# Redesigning a minibinder for a DNA methyltransferase

The target is methylated-DNA--protein-cysteine methyltransferase from Pseudomonadota, a repair enzyme that removes methyl groups from damaged DNA. The site is a mostly polar helix and the loop that follows it, and an 81-residue minibinder meets it with two helices.

All structures and outcomes here come from computer prediction, not from experiment.

Target sequence: MTASTQQCDISWAQLDSPIGRLTILANSGGITEIRFPNNSAALSTQSKHKNKWLNQAIEQLNTYFDGYLKTFDLPLSLHGTDFQNGVWAQLQKVTHGTTASYGQIAAALGKPKAARAVGMANNKNRIPIIIPCHRIIGSDGSLTGFAGGLETKRWLLRHEGISVEDE

Starting binder: SVEELLEDFEENLENIVVRMFKAFVENLRERRERNRRRGRGGLTREEAEEAYRAFKKQLGKALARAVALYAEALIEIIANQ

Structure prediction before any mutation:
């Protein structure tokens, strides 16, 4: 099998944050994944200093957690179906400090009846925080699944100045 | 290469400074709006100066982190000649 250039080119680094230790992965084309602390998948030993996108992502995530970054500016190397790519692009338009419903995202895609499918695509986002899947909530304000857990989702929303209730 | 590392460093530092200052301005605007909604008037000079001191401290921290990251990378390049 011909290995993808991404596999031969993957770099990673870890970042301590208010929501735990994050692992950020990148290739030459950009950021490929952010893993929450509850994901312990094996990693290569490649050094983080060999990939400039990783350096930039770490610094932007640091400033995001410090409260001094509202918009990420990083290339992303994330590929899915045409529908998934459309959902993830729409997520990136939901600005810091705001939320959208699954139905609103579906409508923006021209598929107003596809809210459940939007939720499924939202849950397959491999680059959370930067692609702001945490900003998508139920139309009644309810929170649903999030890869890092609902406590992490609440933390991110509150960090961005959005009121959410404890559970 | 060292040259590539320095180009990335320059770009990253410039972006850090620009992005953080823009966010600082937006944070001031948000605090002013919150004060007005609470009937407390706008933003006082003392509040703005306090926010700037906090921003200045965080900017210094962000720049120090960036320097440390790139210094580590530079040392690795030089040590592996």
């Amino acid at each position: 099998m011909t290995a993808s250039t991404q596999q031969c080119d993957i770099s990673w680094a870890q970042l301590d944050s208010p929501i735990g230790r994050l692992t950020i992965l990148a290739n030459s084309g950009g950021i490929t994944e952010i893993r929450f602390p509850n994901n312990s998948a094996a990693l290569s030993t490649q050094s983080k200093h060999k990939n400039k996108w990783l350096n930039q992502a770490i610094e932007q995530l640091n400033t995001y957690f410090d409260g001094y970054l509202k918009t990420f500016d990083l290339p992303l190397s994330l590929h899915g179906t045409d529908f998934q790519n459309g959902v993830w692009a729409q997520l990136q338009k939901v600005t810091h400090g705001t939320t959208a419903s699954y139905g609103q995202i579906a409508a923006a895609l021209g598929k107003p009846k596809a809210a459940r499918a939007v939720g499924m695509a939202n849950n397959k986002n491999r680059i959370p925080i930067i692609i702001p899947c945490h900003r998508i909530i139920g139309s009644d304000g309810s929170l649903t699944g999030f890869a890092g857990g609902l406590e992490t989702k609440r933390w991110l929303l509150r960090h961005e100045g959005i009121s959410v209730e404890d559970e | 290469s060292v040259e590539e590392l320095l180009e990335d460093f320059e770009e990253n530092l410039e972006n850090i400074v620009v992005r953080m200052f823009k966010a600082f301005v937006e944070n001031l605007r948000e605090r002013r709006e919150r004060n007005r909604r609470r009937g407390r008037g706008g933003l006082t000079r003392e509040e703005a100066e306090e926010a700037y001191r906090a921003f200045k401290k965080q900017l210094g921290k962000a720049l120090a982190r960036a320097v440390a990251l790139y210094a580590e990378a530079l040392i690795e390049i030089i040590a592996n000649q």

Substitutions always refer to the binder. Each design is built on, and compared with, the running best, which is initially the starting binder.

## A23L/Y70K/E72Q

On the binder's first helix, A23 rests against target Y68 and K70. On the second, Y70 meets target N55 and E72 grazes target K48.

The prediction for A23L/Y70K/E72Q is much worse. The binder can no longer be placed reliably, so there are no contacts to single out a cause. The starting binder stays.

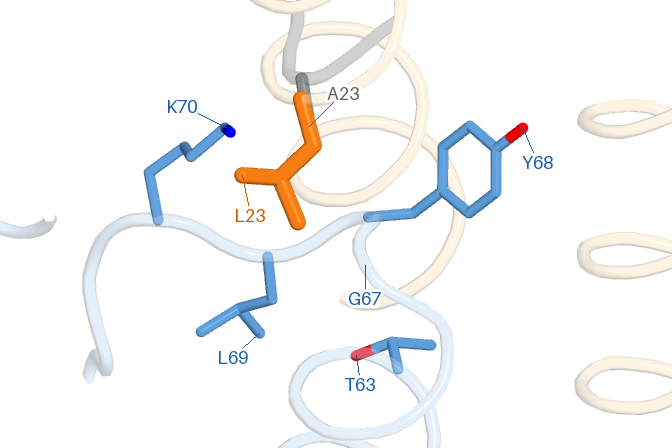
A23L overlaid on the starting pose near target Y68, L69 and K70, with the old side chain gray, the new one orange and target residues blue. These views use one predicted model apiece and draw its polar contacts as dashes; some don't hold up in repeat predictions, and the text doesn't count them.

## R19E/F24W

Binder R19 forms a salt bridge with target D73, and F24 lies against target Y68.

Modelled binding after R19E/F24W moves downward, and the pose becomes uncertain. Glutamate facing an aspartate could repel it, though the bulkier tryptophan might also contribute. Neither is kept.

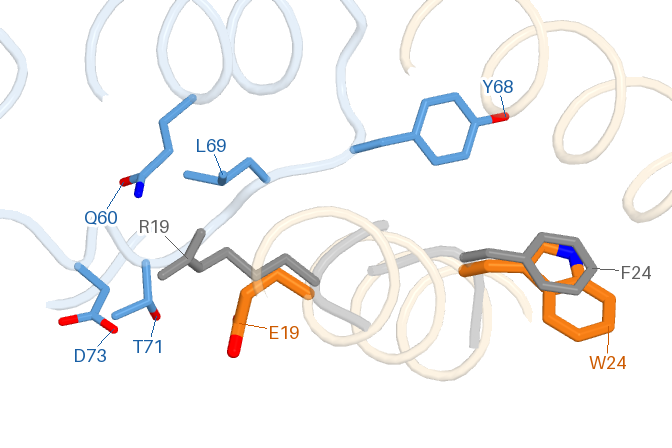
R19E/F24W with target Q60, Y68, L69, T71 and D73.

## A62S/R65H/A66H

All three sit on the binder's second helix. A62 brushes target E59 and T63, R65 touches target N62 and pairs with target D66, and A66 meets target E59.

Predicted affinity with A62S/R65H/A66H declines sharply, leaving no dependable pose. Losing arginine's charge and crowding an alanine's space are both plausible causes. The set is discarded.

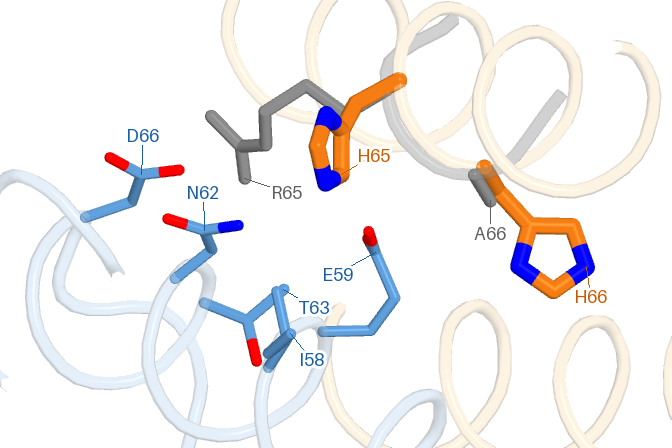
R65H and A66H overlaid on the starting pose near target E59, N62, T63 and D66.

## N12L

Binder N12, on the first helix, lies against target Q56 and E59.

With N12L, the binder's predicted hold tightens. Leucine touches the same residues, probably covering the carbon stems of these polar side chains better than asparagine does. Binder E11 gains a salt bridge to target K52, while hydrogen bonds from binder D8 and N27 to target Q56 and K70, respectively, disappear. This becomes the running best.

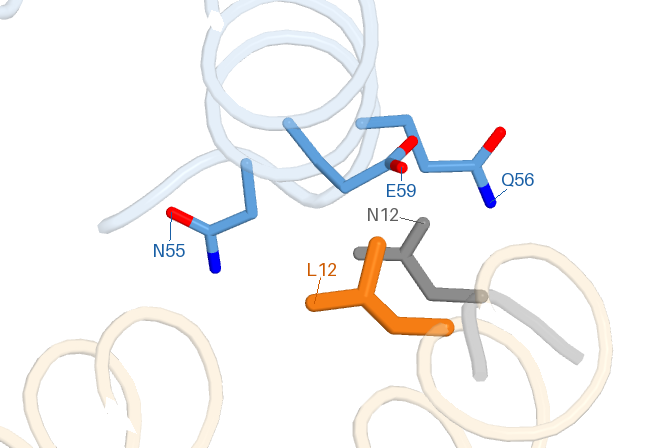
N12L with target N55, Q56 and E59.

## A73N

Binder A73, on the second helix, only skims target K50.

Under A73N, the interaction is expected to be essentially unaffected. Asparagine makes fuller contact with that lysine, but this peripheral touch seems to add little. Alanine stays.

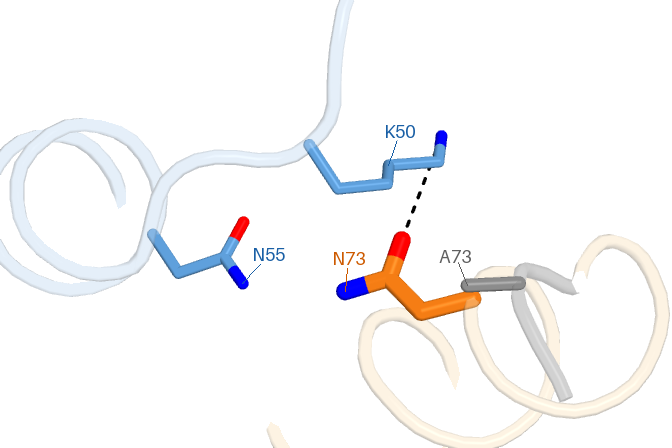
A73N with target K50 and N55.

## E30D

Binder E30, on the first helix, forms a salt bridge with target K70.

The computed call for E30D is no real difference. The shorter aspartate keeps the bridge, suggesting that either acid can reach the flexible lysine. Glutamate is retained.

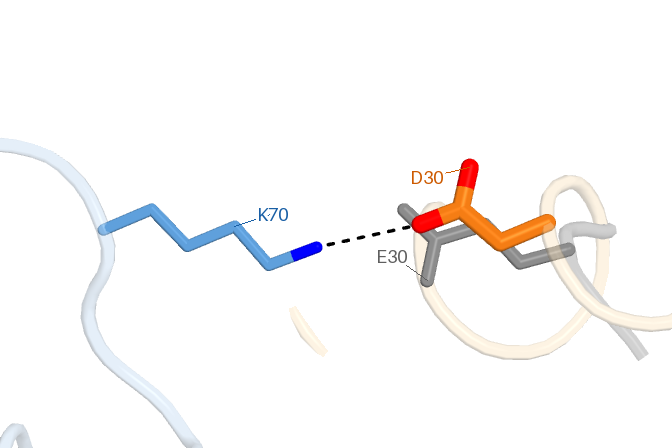
E30D with target K70.

## L12F/A23I

Binder L12 covers target Q56 and E59, while A23 now contacts only target Y68.

Predicted binding after L12F/A23I moves strongly upward. Phenylalanine extends its coverage to target N55, and isoleucine reaches target L69 as well as Y68. Binder D8, F55 and Y70 lose contacts, but broader hydrophobic burial may outweigh that. The gain cannot be divided between the substitutions, and both enter the running best.

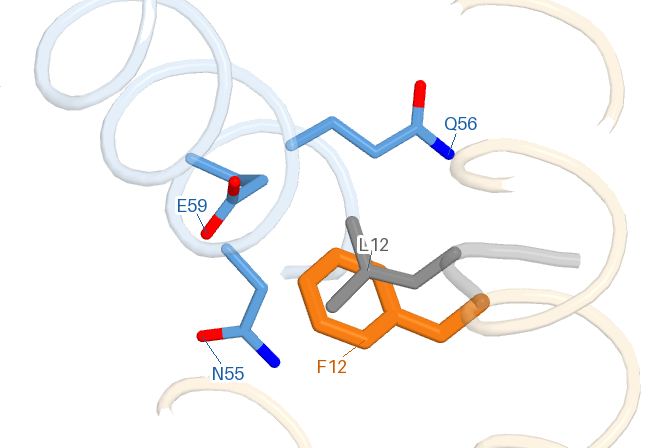
L12F with target N55, Q56 and E59.

## M20I

Binder M20, midway along the first helix, nestles against target T63 and Y68.

Modelled affinity with M20I falls steeply. Isoleucine makes no lasting contact with the target. It is also hydrophobic, but shorter and branched near the backbone, so methionine's reach and flexibility are probably what count. M20 stays.

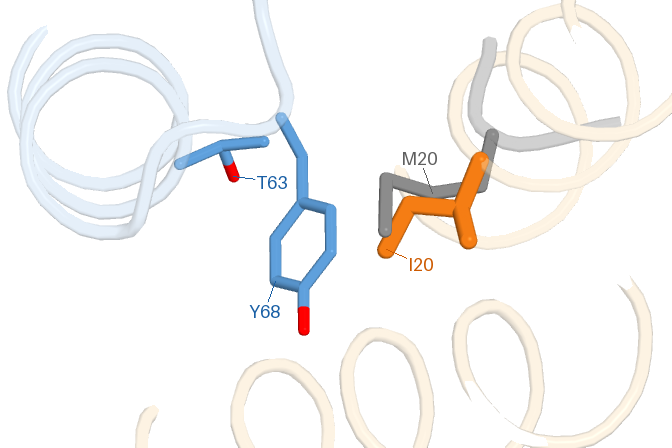
M20I with target T63 and Y68.

## F24I

Binder F24 by now only grazes target Y68.

With F24I, the predicted hold is about the same. Isoleucine grazes that tyrosine too, so the aromatic ring appears to contribute little here. The running best keeps F24.

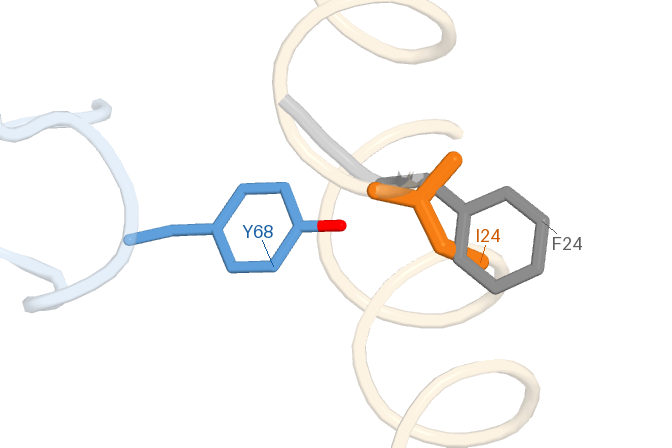
F24I with target Y68.

## E11D/R19H

Binder E11 touches target K52 only lightly in this pose. R19 leans on target Q60 and bridges to target D73.

Under E11D/R19H, the interaction is predicted to be disfavoured. D11 loses steady contact. H19 touches target Q60, L69 and D73 and hydrogen-bonds to the backbone of target T71, but forms no salt bridge. The shorter acid or the lost positive charge could be responsible, and neither is carried forward.

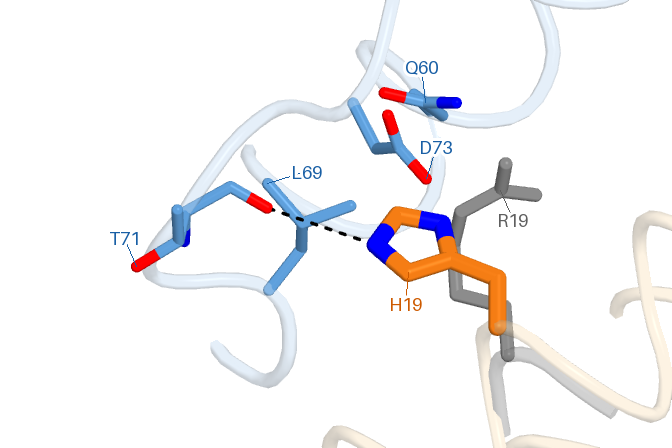
R19H with target Q60, L69, T71 and D73.

## N15S/Q58H/Y70F

On the first helix, binder N15 brushes target Q56. On the second, Q58 rests on target Y68 and Y70 skims target N55.

The prediction for N15S/Q58H/Y70F is better. H58 contacts target D66 as well as Y68, S15 and F70 remain marginal, and binder R19 loses its bridge to target D73. These small shifts do not clearly explain the gain. All three join the running best.

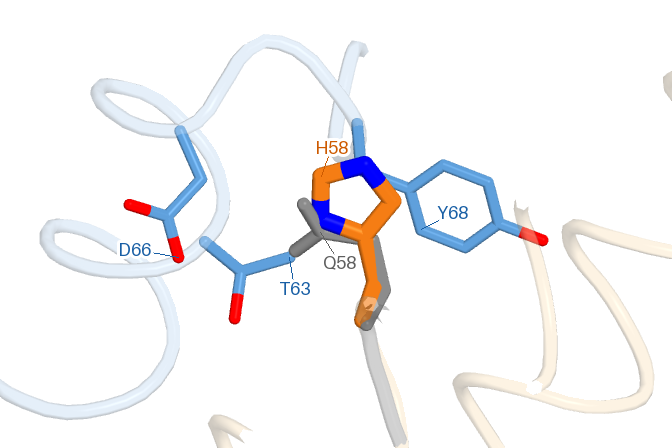
Q58H with target T63, D66 and Y68.

## I23L/A54I

Binder I23 sits against target Y68 and L69. A54, on the second helix, just reaches target Y68.

Computed binding after I23L/A54I moves downward. L23 keeps the same partners, I54 presses on target Y68, and binder E30 regains its bridge to target K70. The contacts do not account for the decline, although a poorer fit around the tyrosine is possible. Both are dropped.

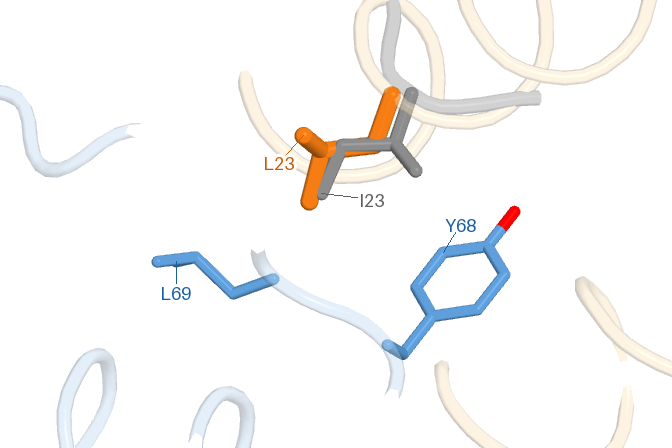
I23L with target Y68 and L69.

## N27E/R65Q

Binder N27, on the first helix, now just brushes target Y68. R65 forms salt bridges with target E59 and D66, lies along target N62 and hydrogen-bonds to target T63.

Predicted affinity with N27E/R65Q declines. E27 has no stable contact, and Q65 only grazes target N62. Binder R19 and K61 pick up bridges to target E59 and D66, respectively, but apparently cannot compensate. The lost arginine network is the likelier cause, though it is not isolated. The running best stands.

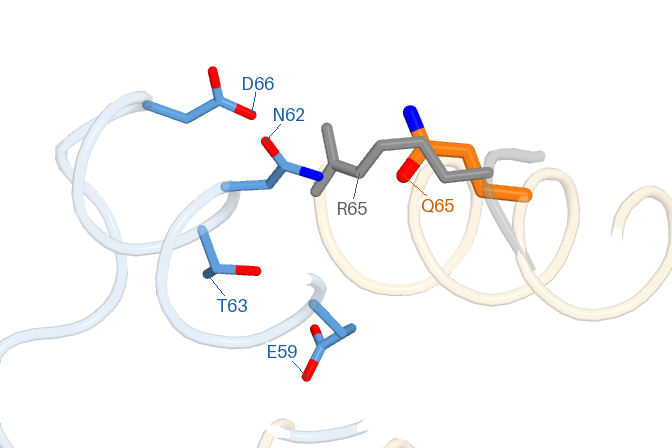
R65Q with target E59, N62, T63 and D66.

## R65G/F70V

Binder R65 holds that same network around target E59 and D66, while F70 lightly touches target N55.

With R65G/F70V, the modelled hold loosens. Neither new residue stays in contact, and binder R19 and K61 again take over the acids. This fits a need for arginine at 65, although glycine may also destabilize the helix and valine may play a part. Neither is adopted.

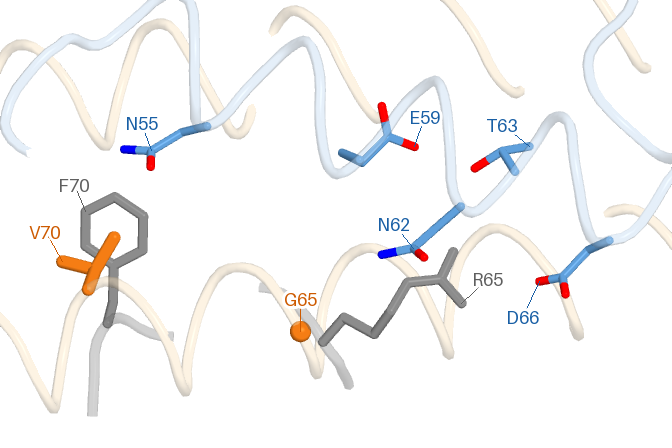
R65G/F70V with target N55, E59, N62, T63 and D66.

## H58N

Binder H58 contacts target D66 and Y68.

Under H58N, the interaction is expected to be largely unaffected. Asparagine keeps only the tyrosine contact, suggesting that histidine's touch on target D66 is dispensable and was not the main source of the earlier gain. H58 remains.

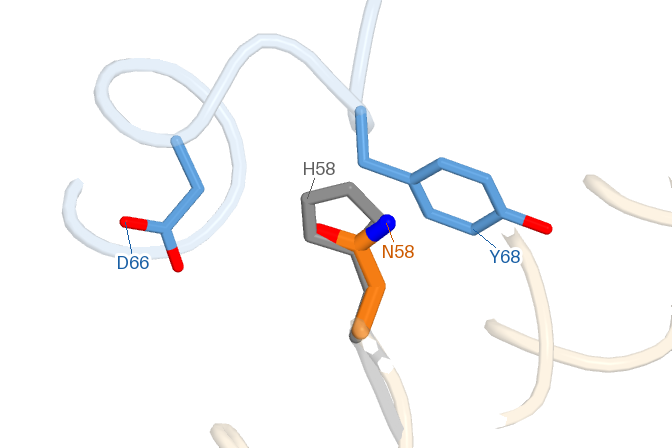
H58N with target D66 and Y68.

## F12N/I23V

Binder F12 spreads over target N55, Q56 and E59, and I23 spans target Y68 and L69.

The computed call for F12N/I23V is worse. N12 merely skims target N55 and Q56, and V23 no longer reaches target L69. Both changes shrink the hydrophobic contact, which probably explains the loss, though their shares are unknown. Neither is kept.

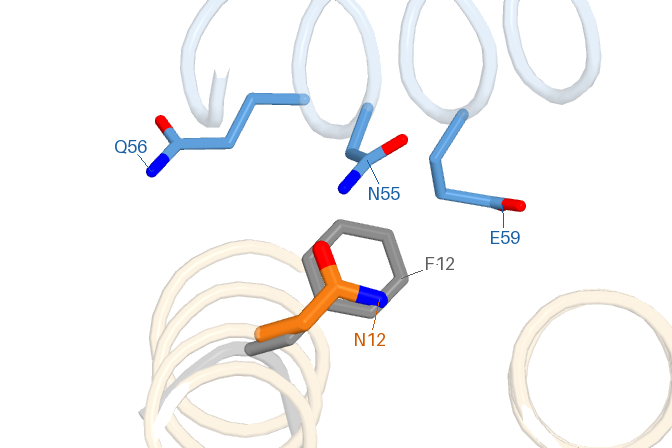
F12N with target N55, Q56 and E59.

## What this target wants

The best design overall is the one produced by N15S/Q58H/Y70F. Relative to the start it carries N12F/N15S/A23I/Q58H/Y70F, and it is predicted to bind far better, with a confidently modelled interface.

Final binder: SVEELLEDFEEFLESIVVRMFKIFVENLRERRERNRRRGRGGLTREEAEEAYRAFKKHLGKALARAVALFAEALIEIIANQ

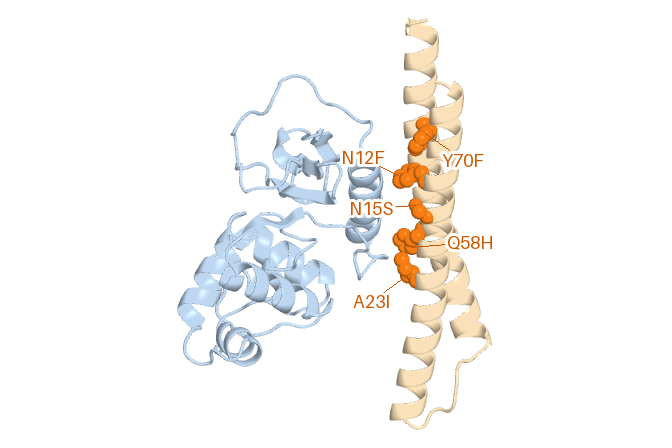
The final complex, with the target pale blue, the binder pale orange and side chains that differ from the start as orange spheres.

The predictions favor a hydrophobic stripe along the binder's first helix. Position 12 suits a large nonpolar residue, with phenylalanine covering target N55, Q56 and E59. Position 20 needs reach toward target T63 and Y68, which methionine supplies. At 23, isoleucine against target Y68 and L69 appears in the best designs, though it was never tested alone.

On the second helix, the predictions favor arginine at 65, whose long, charged side chain joins target E59, N62, T63 and D66. Every design replacing it fared worse, as did those replacing binder R19, always alongside other substitutions. Binder E11, I16 and L69 complete the interface at target K52, E59 and N55, respectively. Binder positions 24, 30, 58 and 73 tolerated the alternatives tried.

The predictions argue most clearly against isoleucine at 20, and more tentatively against shrinking 12 and 23 or removing the charge at 65. Extra contacts alone are a poor guide, since those added at binder positions 54 and 73 came with no predicted gain.